# Shaping a minibinder against a Haemophilus DUF1871 protein

A leucine in a target loop is the landmark of this site: the starting binder packs against its side chain and hydrogen-bonds to its backbone. The target is a DUF1871 family protein from Haemophilus, possibly a single domain of it, and the binder is a helical miniprotein of 69 residues. All structures and outcomes here are computational predictions, and none comes from an assay.

Target sequence: MEINEIRTIFLKYWDPILIGDNELLIDEYDNYVNSMFGYLKRDNIDIDDIVDLLILFENEMGVETDLYTKRNVASKLIK

Starting binder: SEEERAERANNKRVAENLWEVIVFRAEKAAGDEAADVLFRRAEELYEEVLRTGDPELFEELVEVYRQMR

This is the structural model for those sequences.
């Protein structure tokens, strides 16, 4: 899974701030994209592990998405 | 133009969504003079962007937001 693929998934399916359609902010989640890219290199990662990481990112931003949103994002990242 | 109206509407909506995060960051930095200056500028810009959707003011708001990170 490449950086650009993760960025697209975050902007399209995660987007907890709801700003992913604005061209000035397409890089807003890039710190999280880089962290996720490194995290996905680990062995035996499942959907729940990825959801836990997304929760941590949301806490840093002070925002929240529902569980179905995070599980859907995680499933696209594992595919 | 319709494109201009759509851009201004998007700027207003995105500004509203950014504002929640701007407030969150300002609360975490409360009492820091530099952060307070940035927040007051962000507030001025936010009010104008909500009213007009002006692209130049919106770009300036995004720049202030990036400095608050």
């Amino acid at each position: 899974m490449e950086i650009n693929e993760i960025r697209t998934i975050f902007l399209k399916y995660w987007d907890p701030i709801l700003i992913g359609d604005n061209e000035l902010l397409i890089d807003e989640y890039d710190n999280y994209v880089n962290s996720m890219f490194g995290y996905l290199k680990r062995d035996n990662i499942d959907i729940d592990d990825i959801v836990d990481l997304l929760i941590l990112f949301e806490n840093e931003m002070g925002v929240e998405t529902d569980l179905y949103t995070k599980r859907n994002v995680a499933s696209k990242l594992i595919k | 133009s319709e494109e201009e109206r759509a851009e201004r509407a998007n700027n207003k909506r995105v500004a509203e969504n950014l504002w929640e995060v701007i407030v969150f960051r300002a609360e975490k930095a409360a009492g820091d003079e530099a952060a307070d200056v940035l927040f007051r500028r962000a507030e001025e810009l936010y009010e104008e962007v909500l009213r007009t959707g002006d692209p130049e003011l919106f770009e300036e708001l995004v720049e202030v937001y990036r400095q608050m990170r």

That leucine is target L24. The binder meets its loop and the neighboring target helices with helices 1 and 3. Every substitution is in the binder, and each candidate is built on and compared with the baseline, the best design so far.

## Candidate 1

The substitution is F to T at position 24, in helix 1, where the phenylalanine packs against target M61 and G62.

The predicted annotation is affinity-reducing. T24 makes no lasting contact, probably because a short, polar side chain cannot reach the surface the ring covers. The starting design remains the baseline.

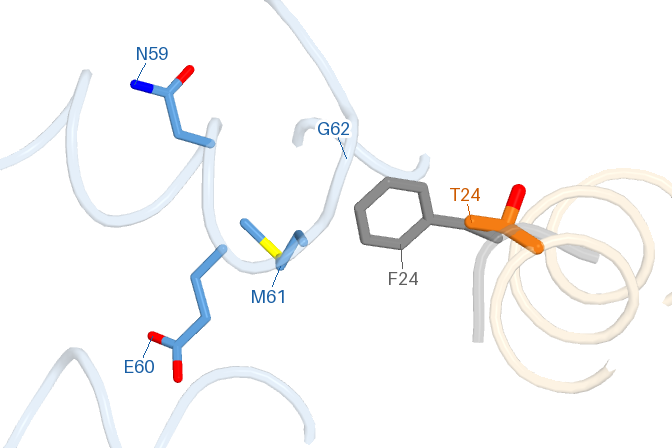
F to T at position 24 near target M61 and G62, with the old side chain gray, the new one orange and target residues blue. Only one of the repeated predictions is pictured each time, with dashes for its possible hydrogen bonds; a bond that most other predictions lack is treated as absent in the text.

## Candidate 2

The substitutions are V to N at position 14, N to L at 17, F to E at 24 and F to Y at 58. V14 rests on target I19 and N22, while N17 touches target I17 and hydrogen-bonds to the target L18 backbone. F24 covers target M61 and G62, and F58, in helix 3, covers target N22 and L24.

Predicted affinity drops sharply, and the baseline stands. No reliable binding mode emerges. Lost nonpolar packing and a lost hydrogen bond are both plausible causes, but the effects cannot be separated.

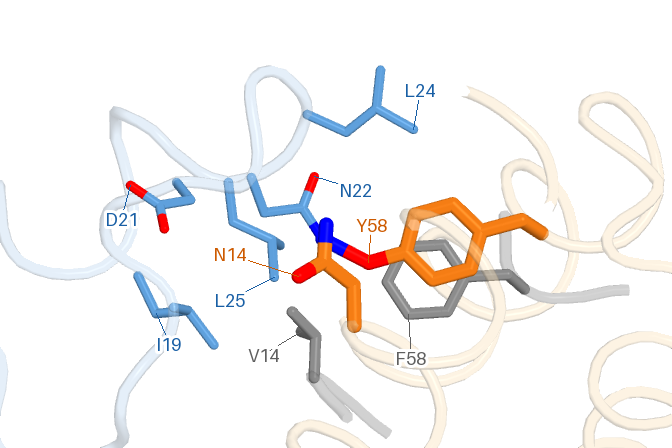
F to Y at position 58 and V to N at 14, near target I19, N22 and L24.

## Candidate 3

This candidate has N to E at positions 10 and 11, F to D at 24 and R to Y at 66. N10 hydrogen-bonds to target D21 and N22, N11 grazes target N22, and F24 lies on target M61 and G62. R66 binds the target L24 backbone and forms a salt bridge with target D27.

In silico, the set should greatly lower affinity, so it is dropped. The pose is uncertain. Adding carboxylates and removing an arginine may create repulsion at this acidic site.

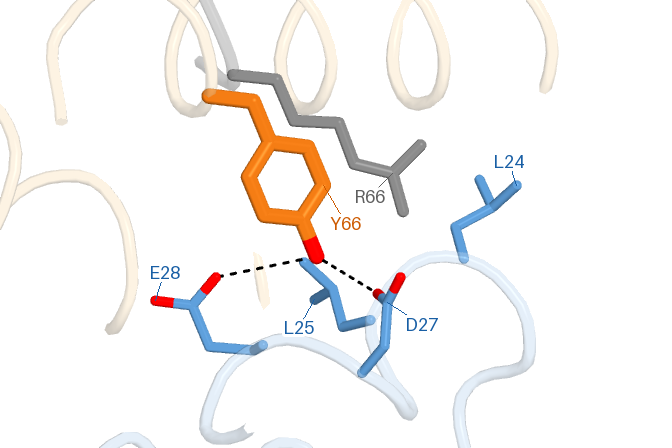
R to Y at position 66, near target L24, D27 and E28.

## Candidate 4

Helix 3 takes F to Y at position 58, E to T at 59, Y to R at 65 and R to L at 66. F58 and E59 pack on target L24, with F58 also touching target N22. Y65 packs against and hydrogen-bonds to target E28, and R66 holds target D27 and the target L24 backbone.

With these substitutions, the complex is predicted to be far less stable, and the baseline stays. The binder cannot be placed with confidence. Leucine cannot make the polar bonds of R66, though that is only one possible cause.

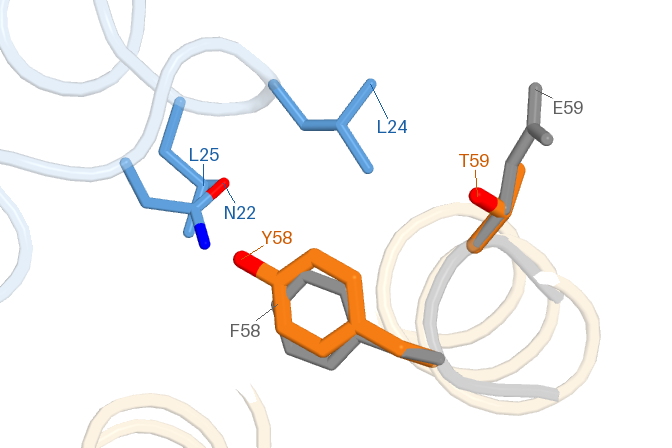
F to Y at position 58 and E to T at 59, overlaid on the baseline pose near target N22, L24 and L25.

## Candidate 5

The substitutions are N to I at position 10, R to L at 13, F to Y at 24 and R to T at 69. N10 bonds to target D21 and N22, and R13 to target D21 and the target L18 backbone. F24 covers target M61 and G62, while the terminal R69 forms a salt bridge with target E28.

What follows for predicted binding is severe impairment, and the set is discarded. No trustworthy pose remains. Removing polar partners for both target D21 and E28 may contribute.

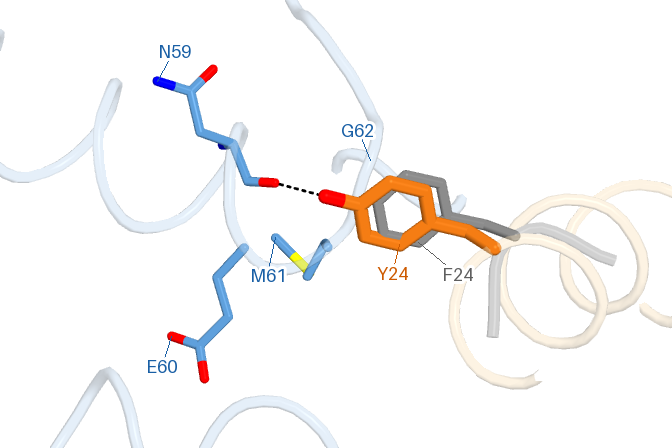
F to Y at position 24, near target E60, M61 and G62.

## Candidate 6

Here the binder takes N to A at position 10, N to D at 17, F to L at 24 and R to K at 66. The asparagines hydrogen-bond along the target loop, N10 to D21 and N22, and N17 to the L18 backbone. F24 packs on target M61 and G62, and R66 links target L24 and D27.

The variant is expected to fall far short of the baseline, which is kept. Its placement is unresolved. Alanine and aspartate lack the amide hydrogen-bond donor of asparagine, which could matter even though lysine preserves the charge at 66.

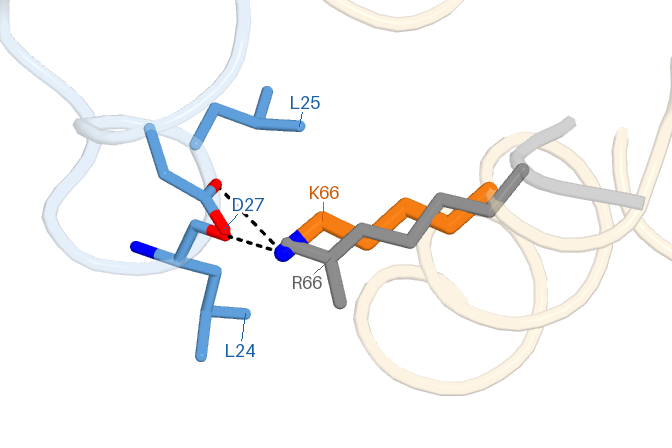
R to K at position 66, near target L24, L25 and D27.

## Candidate 7

The substitutions are R to H at position 13, V to L at 14, V to I at 21 and F to Y at 58. R13 binds target D21 and the target L18 backbone. V14 packs on target I19 and N22, V21 on target I17, and F58 on target N22 and L24.

The predicted annotation is strongly affinity-reducing, leaving the baseline in place. There is no dependable pose. Histidine is shorter and mostly uncharged, and the other replacements add bulk, so either a lost salt bridge or crowding could be responsible.

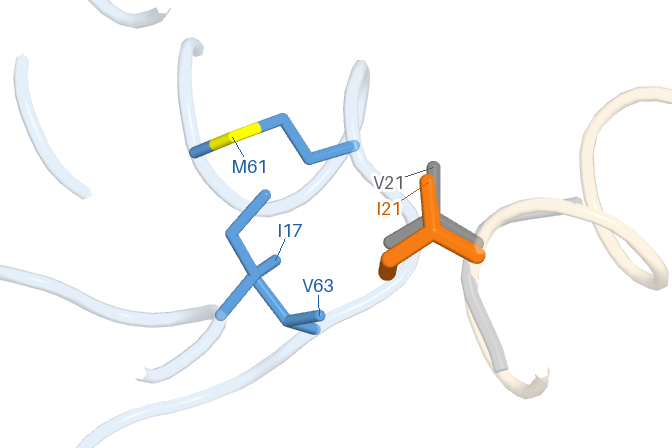
V to I at position 21, near target I17, M61 and V63.

## Candidate 8

The substitution is R to L at position 25, in helix 1, where the arginine only brushes target E28.

Predicted affinity goes up, and this becomes the baseline. Binder L25 has no persistent target contact. Elsewhere, R69 gains packing on target E28, while binder L18 loses its packing on target L25. These shifts do not clearly explain the gain, though leucine may help the binder's helices settle together.

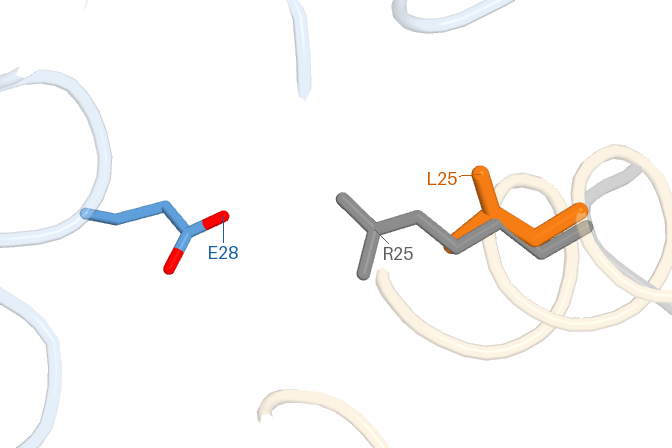
R to L at position 25, near target E28.

## Candidate 9

This candidate pairs F to L at position 24 with F to G at 58. The first ring covers target M61 and G62, and the second covers target N22 and L24.

In silico, the pair should lower affinity substantially, and it is not retained. The model gives no convincing pose. Both aromatic contacts are removed, and glycine may also loosen helix 3.

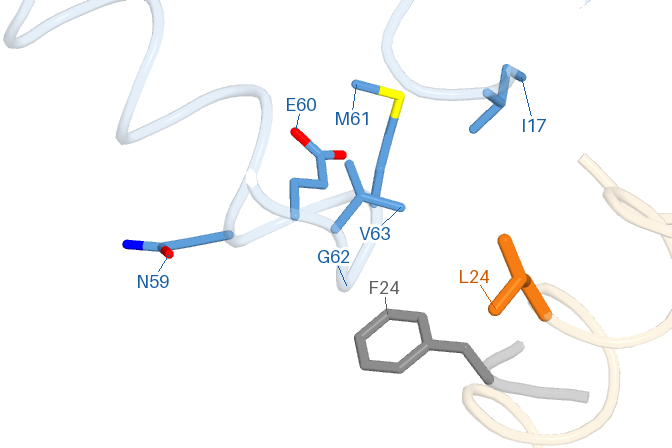
F to L at position 24, near target I17, M61 and G62.

## Candidate 10

The substitutions are V to F at position 14 and F to T at 58. V14 packs on target I19 and F58 on target L24, and both touch target N22.

The resulting complex is predicted to be much less stable, so the baseline holds. The binding mode is uncertain. A ring at 14 apparently cannot stand in for the one removed at 58, and may itself crowd the loop.

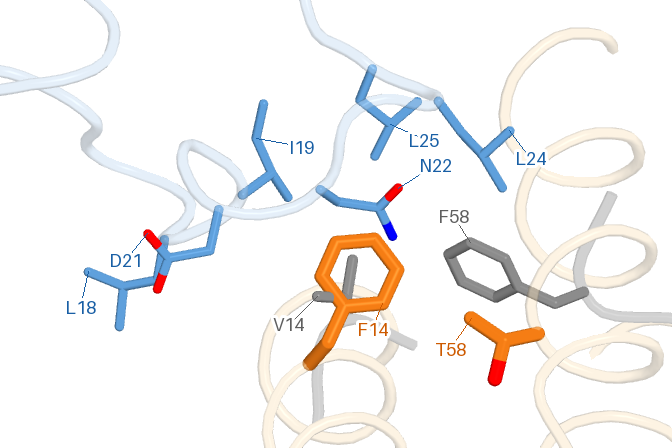
V to F at position 14 and F to T at 58, near target I19, N22 and L24.

## Candidate 11

The binder takes K to A at position 12, in helix 1, and Y to L at 46, in helix 2. Neither original residue has a regular target contact.

The predicted consequence is enhanced binding, and both substitutions enter the baseline. The new residues also stay off the target, so contacts offer no explanation. Alanine and leucine both favor helices and may steady the fold, but neither can be credited alone.

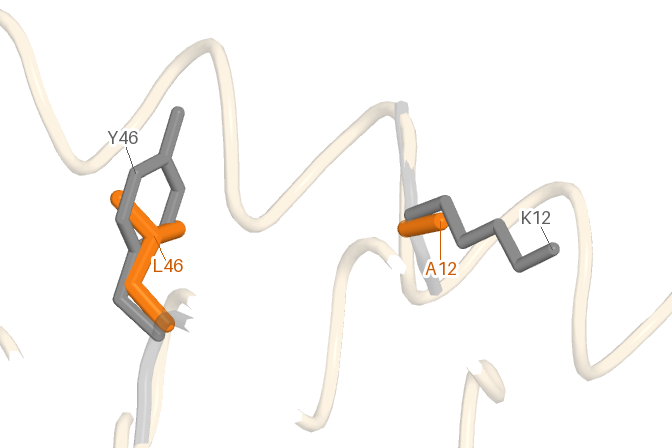
K to A at position 12 and Y to L at 46, with no target residue close enough to draw.

## Candidate 12

The substitution is V to R at position 21, in helix 1, where valine packs against target I17.

The variant is expected to fall short of the baseline and is set aside. R21 still touches target I17 and adds packing and a backbone hydrogen bond with target M61, but binder N17 loses its packing on target I17. The new contacts may not repay the cost of fitting a long, charged side chain into a nonpolar spot.

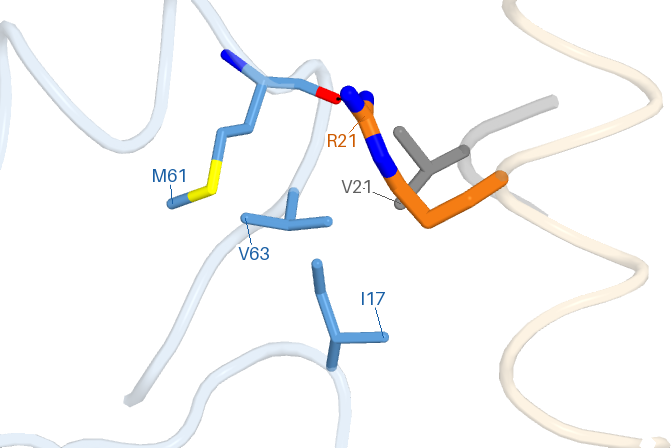
V to R at position 21, near target I17, M61 and V63.

## Candidate 13

The substitutions are E to R at position 7 and E to A at 27 in helix 1, V to I at 49 in helix 2, and L to F at 61 in helix 3. None of the original residues steadily touches the target.

The predicted annotation is affinity-enhancing, and the whole set joins the baseline. The new side chains also make no steady contact. Relative to the previous baseline, however, R13 gains a hydrogen bond to the target L18 backbone, N17 gains one to the target I17 backbone, and binder L18 regains target L25. Better internal packing or a less negative binder could be responsible.

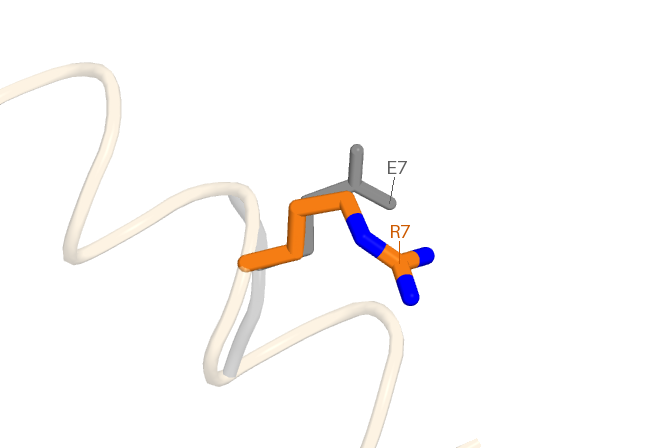
E to R at position 7, with no target residue near enough to show.

## Candidate 14

The substitution is E to L at position 59, in helix 3, where glutamate packs against target L24.

Predicted affinity stays about the same, and the baseline keeps E59. L59 also packs on target L24, suggesting that this contact needs side-chain carbons more than charge. V62 loses its packing on target L24 and L25, which may offset any benefit.

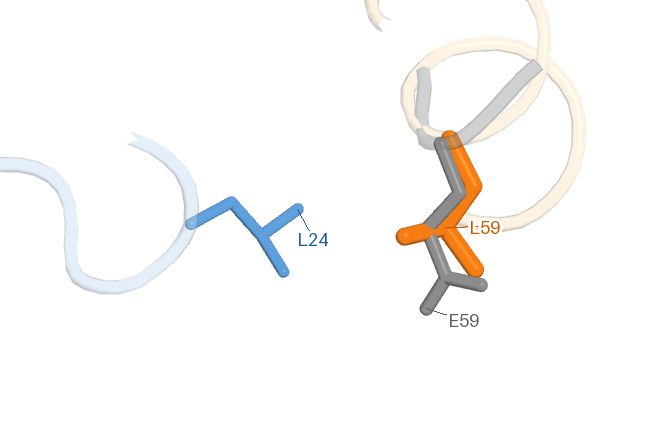
E to L at position 59, beside target L24.

## Candidate 15

The substitution is V to W at position 62, in helix 3, where valine sits against target L24 and L25.

In silico, tryptophan should lower affinity drastically, so valine stays. No reliable pose is found. The indole ring is probably too large for the space beside these leucines.

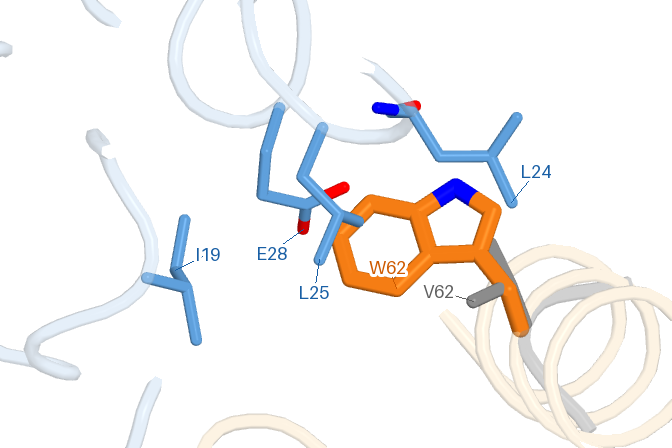
V to W at position 62, overlaid on the baseline pose near target I19, L24, L25 and E28.

## Candidate 16

The substitution is F to A at position 58, whose ring packs on target N22 and L24.

With alanine, the complex is predicted to be less stable, and F58 is kept. A58 makes only glancing contact with target L24. Alanine suits a helix, so lost packing is the likelier cause.

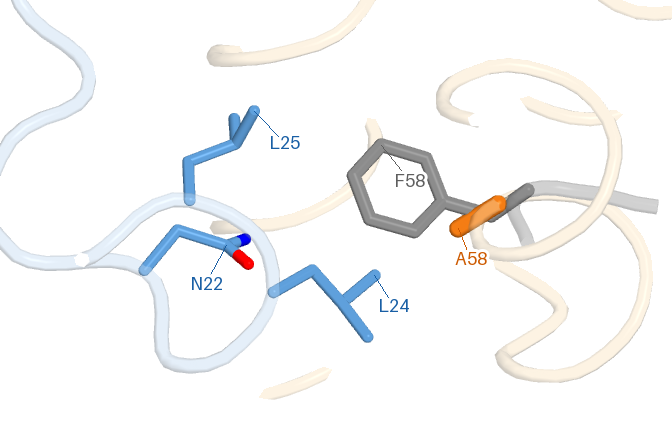
F to A at position 58, near target N22, L24 and L25.

## Candidate 17

The binder takes N to Q at position 10, V to F at 14, K to R at 28 and V to W at 62. N10 bonds to target D21 and N22, and K28 skims target E60. V14 packs on target I19 and N22, and V62 on target L24 and L25.

Predicted binding is heavily impaired, and the baseline is unchanged. The pose is again unresolved. W62 does comparable damage alone, so little can be inferred about the other substitutions.

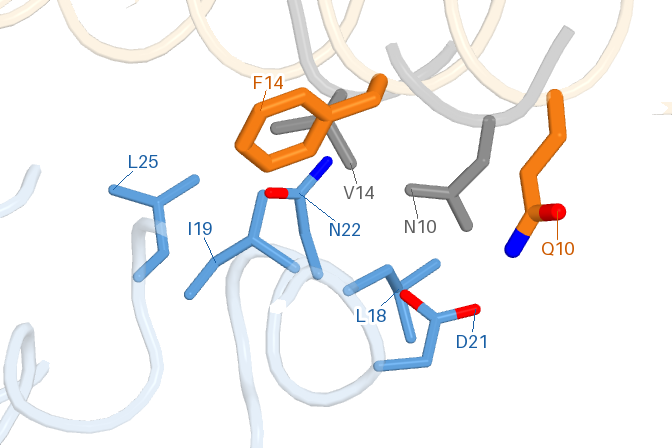
V to F at position 14 and N to Q at 10, overlaid on the baseline pose near target I19, D21 and N22.

## Candidate 18

The substitutions are F to D at position 24 and V to S at 62. F24 covers target M61 and G62, and V62 packs on target L24 and L25.

The variant is expected to fall well below the baseline and is not adopted. D24 has no stable contact, and S62 only grazes target L25. The hydrogen bonds from R13 and N17 to the target L18 and I17 backbones, respectively, disappear, as does E59 packing on target L24. Shrinking both nonpolar contacts seems to loosen the wider interface.

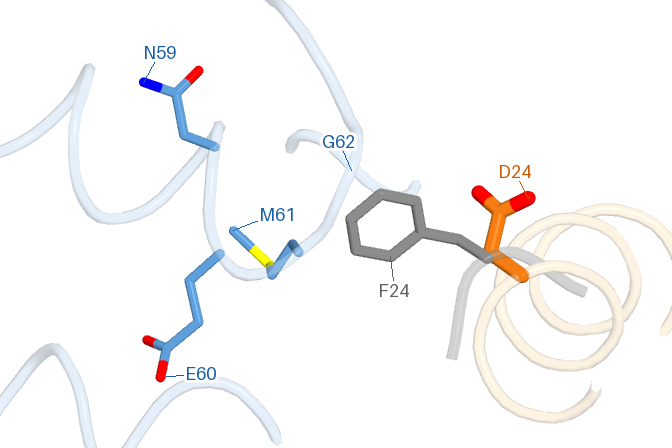
F to D at position 24, near target E60, M61 and G62.

## The final design

The best design is candidate 13, which also carries the substitutions of candidates 8 and 11. It is predicted to bind far better than the start, with a confidently modelled interface.

Final binder: SEEERARRANNARVAENLWEVIVFLAAKAAGDEAADVLFRRAEELLEEILRTGDPELFEEFVEVYRQMR

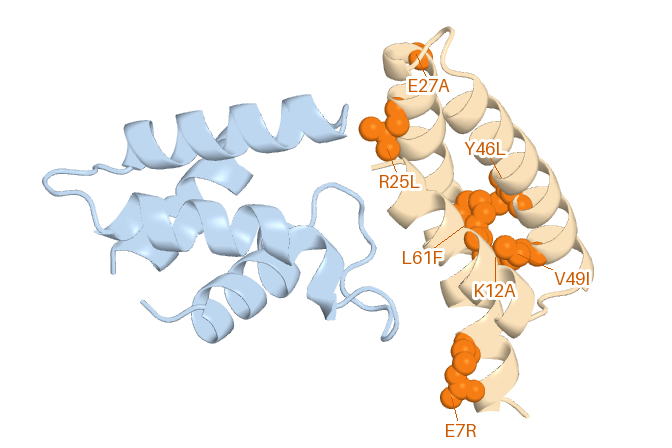
The final complex, with the target pale blue, the binder pale orange and side chains that differ from the start as orange spheres.

## What this target wants

The predictions favor nonpolar side chains of the right size: F24 over target M61 and G62, F58 on target N22 and L24, and compact valines at 21, against target I17, and 62, against target L24 and L25. Single substitutions support each of these. Binder V14 and L18 complete the packing around target I19, and position 59 accepts glutamate or leucine.

Around this patch, the favored design offers hydrogen-bond donors and positive charge. N10, N11, R13 and N17 bind the target loop from I17 to N22, R66 pairs with target D27, and Y65 and R69 engage target E28. These positions change only in combinations, so their individual importance is less certain.

The predictions disfavor small or polar replacements for either phenylalanine, arginine at 21, tryptophan at 62, and replacing several interface residues at once. The predicted gains come from keeping the contact residues and adjusting positions with little or no target contact, mostly toward nonpolar or helix-favoring side chains.